Mutating a minibinder against a mycobacterial cupin

The target was a cupin type-2 domain-containing protein from Mycobacterium. Its binding site combined strands rich in aromatic and aliphatic side chains with loops bearing histidines and aspartates.

Target sequence: MPAGRVLITGVDAFGRSCAVRDDPLVLQGDAGLAGLLYSVLCATPAVPSIAAGGRAADALDLAVAPGSIRWMVIEYAPGAEFSMHHTDTVDFDVVLSGSVELILDDGAHPLAAGDSLVVAGVDHGWRAGPQGCRLSVVTIGASAAQ

Starting binder, a helical design of 78 residues: GLRELKARARRMDADEVAAFLSRYLAENGRNDRPAQRVAQTLLQAWLYANRDRVGPEELEKVRSRDPVLAEMVRTALI

Here is the predicted structure of the unmutated complex.
Amino acid sequence: MPAGRVLITGVDAFGRSCAVRDDPLVLQGDAGLAGLLYSVLCATPAVPSIAAGGRAADALDLAVAPGSIRWMVIEYAPGAEFSMHHTDTVDFDVVLSGSVELILDDGAHPLAAGDSLVVAGVDHGWRAGPQGCRLSVVTIGASAAQ
Amino acid sequence: GLRELKARARRMDADEVAAFLSRYLAENGRNDRPAQRVAQTLLQAWLYANRDRVGPEELEKVRSRDPVLAEMVRTALI
Repeated sequence: MPAGRVLITGVDAFGRSCAVRDDPLVLQGDAGLAGLLYSVLCATPAVPSIAAGGRAADALDLAVAPGSIRWMVIEYAPGAEFSMHHTDTVDFDVVLSGSVELILDDGAHPLAAGDSLVVAGVDHGWRAGPQGCRLSVVTIGASAAQ
Repeated sequence: GLRELKARARRMDADEVAAFLSRYLAENGRNDRPAQRVAQTLLQAWLYANRDRVGPEELEKVRSRDPVLAEMVRTALI
């Protein structure tokens, strides 16, 4: 997958708008997360704040409480499969490159670059296409139904 | 109920929660999807409550305890 760019805005010491992060996208793995690479770009509570002195608030939080928000870019390795599961979240995804199937109880739903989806706490799995895939994922913590 | 199970799980360390969830799966059906949903919800509650002190070592304790838990950790972000 080609490198992406992560540009995060803020203000400088003089209160003027600027890039406070401007880096190549670097995805990382973890032992036990076979077939999944990720980068958390932003995590914030439901009401983000702008830091005193003009810097944007950017609290990084890998877990998502109800109302909190996490934005990631993720990558599934070619042909990676992830079993049926759920999260107590609503996820807004865009396929950035490659292809992936979203597996629901009603079957496989193929997605390609440019496609968007919403996963609203339902049971689902994933099956990455032969080239793998890269997704932008915004996750909002939700209360579990009942 | 589920609220009480979440409250218990949130207070556990990695060894305790791994044992707790593995026992829950053994008692309620390791491959039963409703039981797996409860275990996954409890794991997610634990991960959030303990986010400041859960790193690779703690996750390995959970993953190594039970292959069902390993997949739950693997899918927690997605």

All structures and changes in binding described here were computed rather than measured in the laboratory. Each variant was made from the running best, initially the starting design, and compared with it.

1. In the prediction, the Q40T/I78S mutant looked like a large step backward. Binder Gln40, in helix 3, had lain against target His85 and His86, while the C-terminal Ile78 nestled among target Leu36, Tyr76, Phe82 and Trp126. The variant could not be placed reliably. Serine was probably too small and polar for that hydrophobic pocket, though Q40T may have contributed.

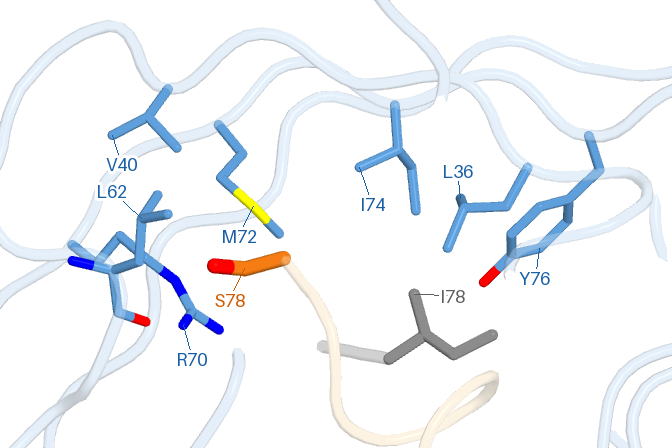
I78S laid onto the earlier pose, with the old side chain gray, the new one orange, and target residues including Leu36, Ile74 and Tyr76 blue. Throughout, dashed lines are the polar contacts of just the one model drawn; the text counts only contacts that most of the models share.

2. Introduced into this binder, R37K/E71T was a setback for predicted binding. In helix 3, lysine preserved Arg37's salt bridge to target Asp123. In helix 5, however, Glu71 had hydrogen-bonded to the side chain and backbone of target Ser83, which the shorter threonine hardly reached. That loss seemed the likelier cause.

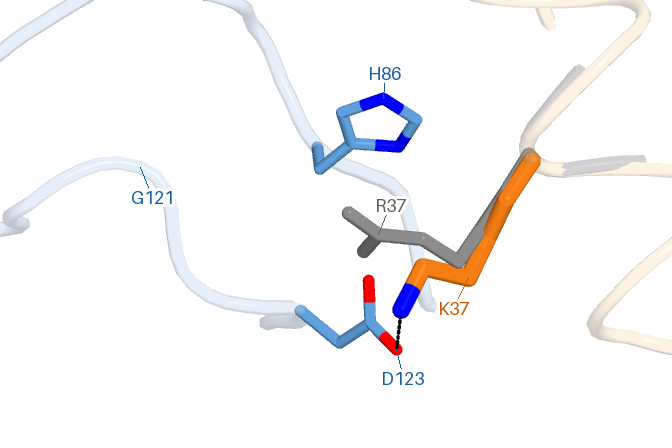
R37K beside target His86, Gly121 and Asp123.

3. With R37V/Q44Y swapped in, the binder ended up far weaker in the model. Binder Arg37 had paired with target Asp123, and Gln44, also in helix 3, had hydrogen-bonded to the target backbone at His86 and Asp88. No dependable complex emerged, but valine cannot form a salt bridge, and tyrosine may have crowded the loop.

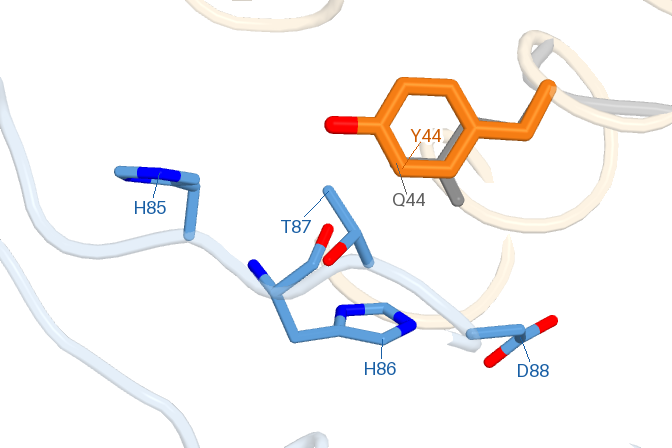
Q44Y laid onto the earlier pose, near target His86, Thr87 and Asp88.

4. The R74L/I78Y mutant looked like a major loss of predicted binding. Binder Arg74, in helix 5, had rested on target Leu33 and Phe82 and hydrogen-bonded to the backbone of Ala34 and Glu81. A leucine side chain cannot make such bonds, and tyrosine added bulk at the binder's terminus. With the pose uncertain, their effects could not be separated.

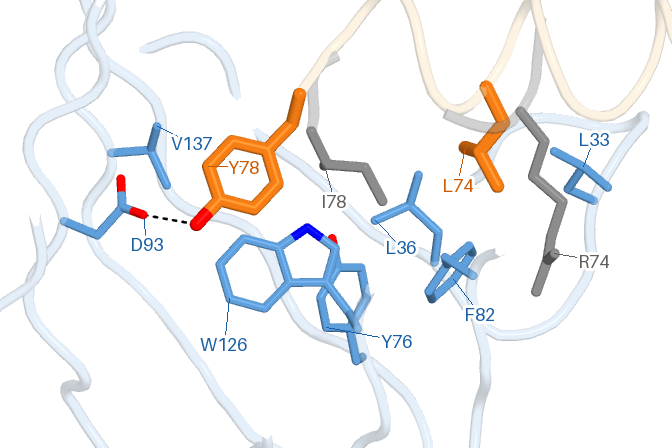
R74L and I78Y with target Leu33, Tyr76, Phe82 and Trp126.

5. Introducing R63L/I78Y set modelled binding back. Leu63, in helix 4, touched target Gly32 as arginine had. Binder Tyr78 reached new target partners, including Met72 and Val137, and hydrogen-bonded to Asp93, but gave up Leu36, Phe82 and its backbone bond to Trp126. The new contacts apparently did not compensate for the original fit.

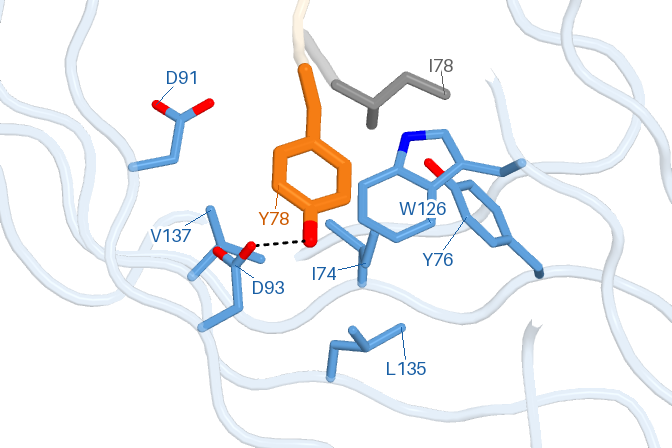
I78Y among target Tyr76, Asp93, Trp126 and Val137.

6. Swapping in E71Q/L77D left a binder predicted to be much weaker, with no trustworthy pose. Binder Glu71 had held target Ser83, while Leu77, in the terminal loop, had grazed target Tyr38, Leu62, Arg70 and Met72. Placing a carboxylate in these largely nonpolar surroundings was plausibly costly, as was removing the one facing Ser83.

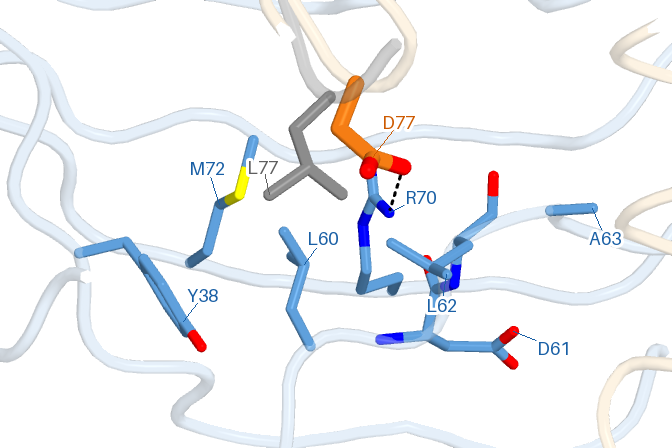
L77D near target Tyr38, Leu62, Arg70 and Met72.

7. As modelled, the K6L/R74Y mutant looked like a step backward. Binder position 6, in helix 1, made no persistent target contact with either residue. Tyr74 lay against target Gly32 and Leu33 but lacked arginine's bonds to the backbone, and both it and binder Thr75 lost target Phe82. Aromatic packing seemed a poor substitute for those interactions.

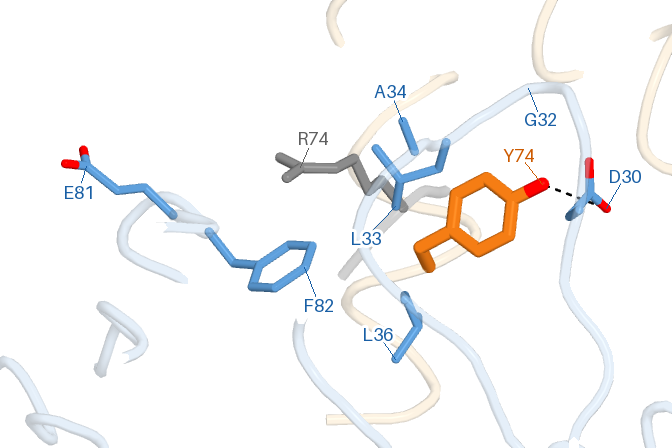
R74Y with target Gly32, Leu33, Ala34, Glu81 and Phe82.

8. In this binder, E71V/L77V was a setback for computed binding. Binder Val77 settled against target Leu60, Leu62, Arg70 and Met72, but Val71 could not hydrogen-bond to target Ser83, and binder Gln40 lost its packing on target His85. The missing Ser83 bonds again offered a likely explanation.

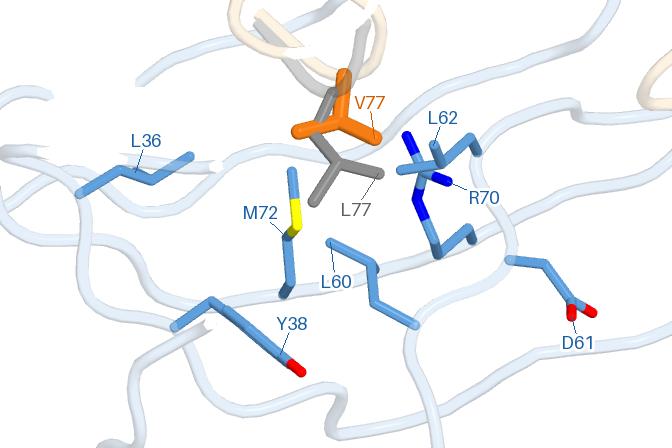
L77V beside target Leu60, Leu62, Arg70 and Met72.

9. With Q40R/Y48R swapped in, the binder ended up stronger in the prediction. In helix 3, Tyr48 had simply leaned on target Ala63 and Ala65, whereas Arg48 hydrogen-bonded to the target backbone at Val64, Asp88 and Ala142. Binder Arg40 stayed against target His85 and His86, without glutamine's bond to the backbone. Arginine suits clustered carbonyl oxygens, so Y48R may have mattered more, although it was never tested alone. Both mutations were carried forward.

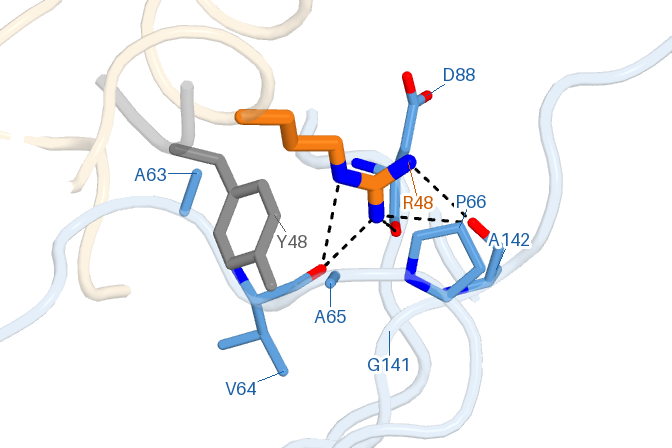
Y48R among target Ala63, Val64, Pro66, Asp88 and Ala142.

10. The L77S/I78L mutant looked like a step down in predicted binding. Binder Leu77, by now seated on target Leu60, Leu62 and Met72, became a serine that kept only Leu60 and added a hydrogen bond to target Arg70. Binder Leu78 lost packing on target Trp126 and a backbone bond to His85. Both hydrophobic surface and side-chain shape may have mattered.

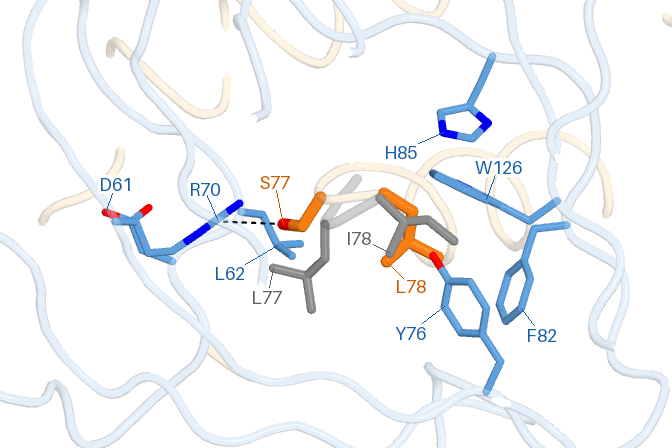
L77S and I78L with target Leu62, Arg70, Phe82, His85 and Trp126.

11. Introduced into the running best, R51T/R74F lowered expected binding. Threonine removed the salt bridge from binder Arg51, in helix 3, to target Asp61. Phe74, like tyrosine before it, covered target Gly32 and Leu33 without hydrogen bonding, and binder Glu71 loosened its hold on target Ser83. New packing by binder Leu47 on target Leu62 and Ala63 apparently could not offset these losses.

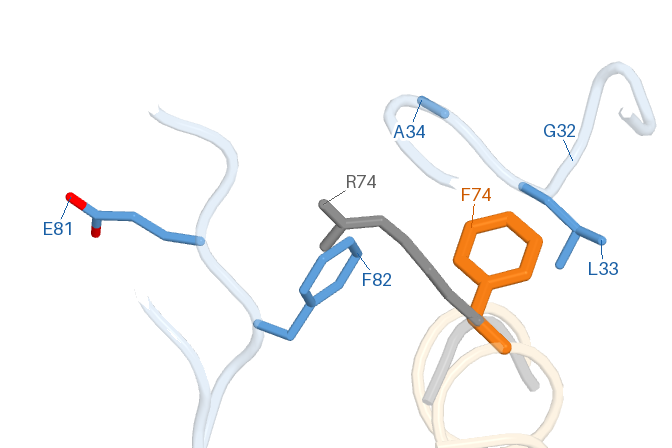
R74F near target Gly32, Leu33, Glu81 and Phe82.

12. Swapping in L59I/R63M gave a binder computed to be weaker. These helix 4 positions kept their respective target partners, Leu62 and Gly32, and binder Ile78 even gained contact with target Ile74. The contacts did not explain the decline.

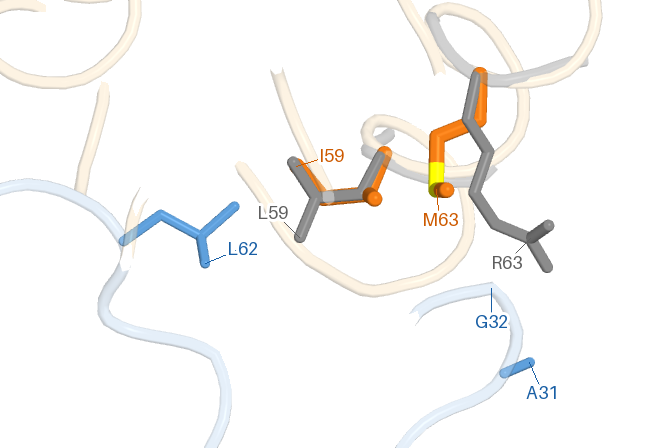
L59I and R63M with target Ala31, Gly32 and Leu62.

13. In the prediction, the T41S/A76L mutant looked like an improvement. Ser41, in helix 3, retained threonine's hydrogen bond to target His86, and Leu76, in helix 5, met target Leu62 as alanine had. Binder Arg48 gained a bond to the backbone of target Ala63, while binder Thr75 lost a backbone bond to target His85. Leucine may have buried more nonpolar surface, but neither mutation was isolated. Both joined the running best.

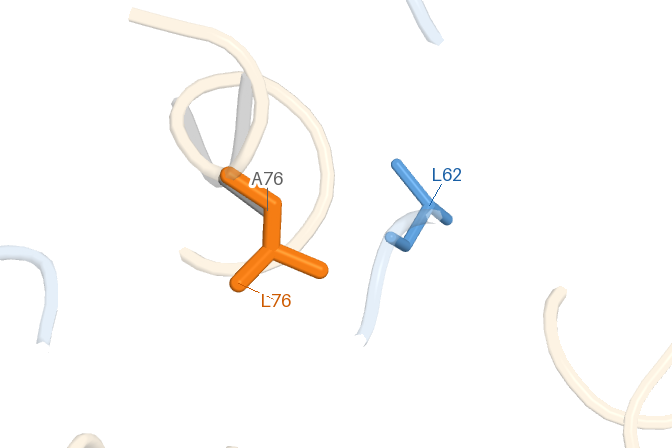
A76L beside target Leu62.

14. Introduced into this binder, R3E/R40N was neutral for predicted binding and was not kept. Arg3, in helix 1, had only brushed target Gln146, and glutamate made no lasting contact. Binder Arg40 hydrogen-bonded to the backbone of target His86 in the running best. Asn40 did too, adding a bond to its side chain but leaving His85, seemingly an even trade.

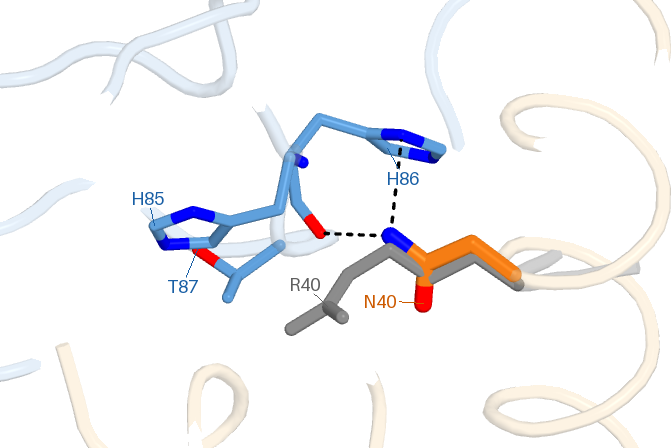
R40N with target His85, His86 and Thr87.

15. With R3E/R51K swapped in, the design was predicted to bind much like the running best, which remained unchanged. Binder Glu3 again found no steady partner. Lys51 preserved the salt bridge to target Asp61 and lay against target Ala63, suggesting that either positive side chain could serve there.

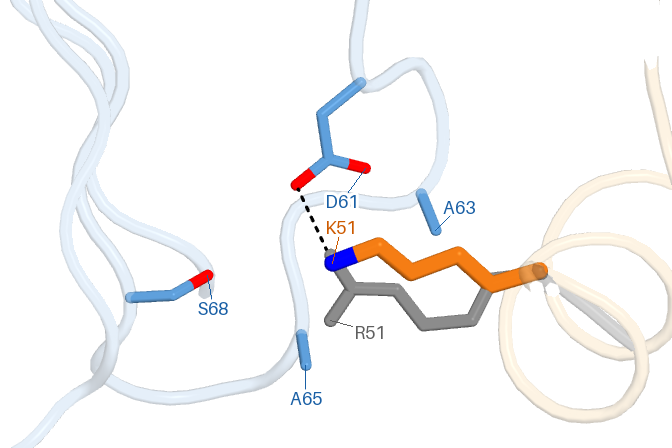
R51K near target Asp61 and Ala63.

16. As computed, the R3Y/E71L mutant looked like a step backward. Binder Tyr3 did not engage the target, and Leu71 merely skimmed target Ser83. As with threonine and valine, losing glutamate's hydrogen bonds was the probable cost.

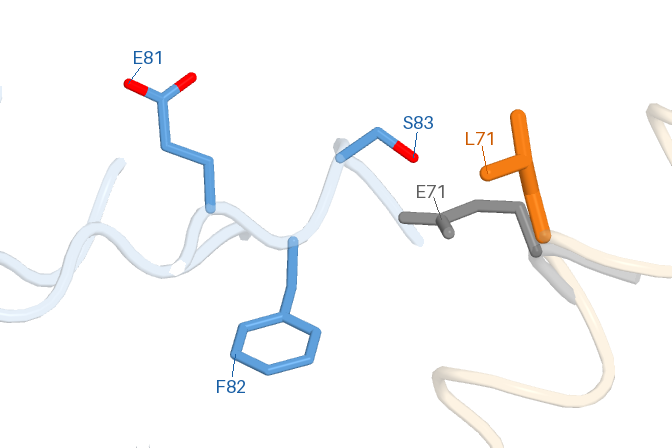
E71L beside target Glu81, Phe82 and Ser83.

The best design overall was variant 13, carrying Q40R/T41S/Y48R/A76L. Its predicted binding was far better than that of the starting design, and its interface was modelled with confidence.

Final sequence: GLRELKARARRMDADEVAAFLSRYLAENGRNDRPAQRVARSLLQAWLRANRDRVGPEELEKVRSRDPVLAEMVRTLLI

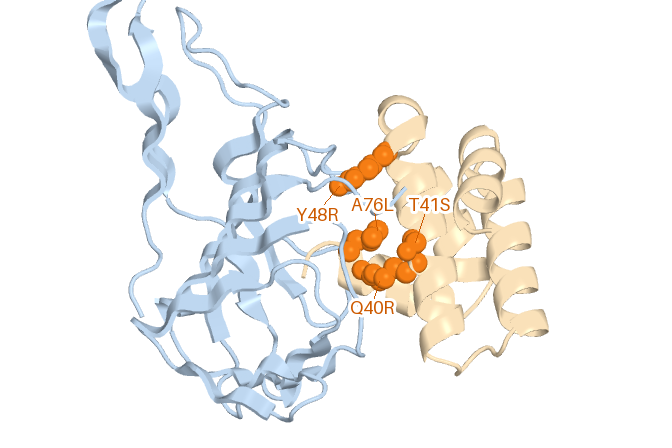
The final complex, with the target pale blue, the binder pale orange, and the Q40R/T41S/Y48R/A76L side chains as orange spheres.

For this target, the predictions favored a hydrophobic binder C-terminus. Ile78 fitted the pocket around target Leu36, Tyr76, Phe82 and Trp126, with its backbone bonded to His85, His124 and Trp126, while binder Leu76 and Leu77 covered the patch around target Leu62. Nearby, the predictions favored positive side chains at binder positions 37 and 51, facing target Asp123 and Asp61; binder Arg33 also formed salt bridges but was never varied. They likewise favored long polar side chains that reached the target backbone: Gln44, Arg48, Glu71 and Arg74. Binder position 40 accommodated several hydrogen-bond donors, and position 3 seemed to matter little.

Because mutations came in pairs, these preferences remain inferences. The changes to avoid appeared to be small polar or acidic residues in the binder's tail, reshaping Ile78, replacing Glu71, putting aromatic or aliphatic residues in place of Arg74, and removing the positive charges opposite the target's aspartates.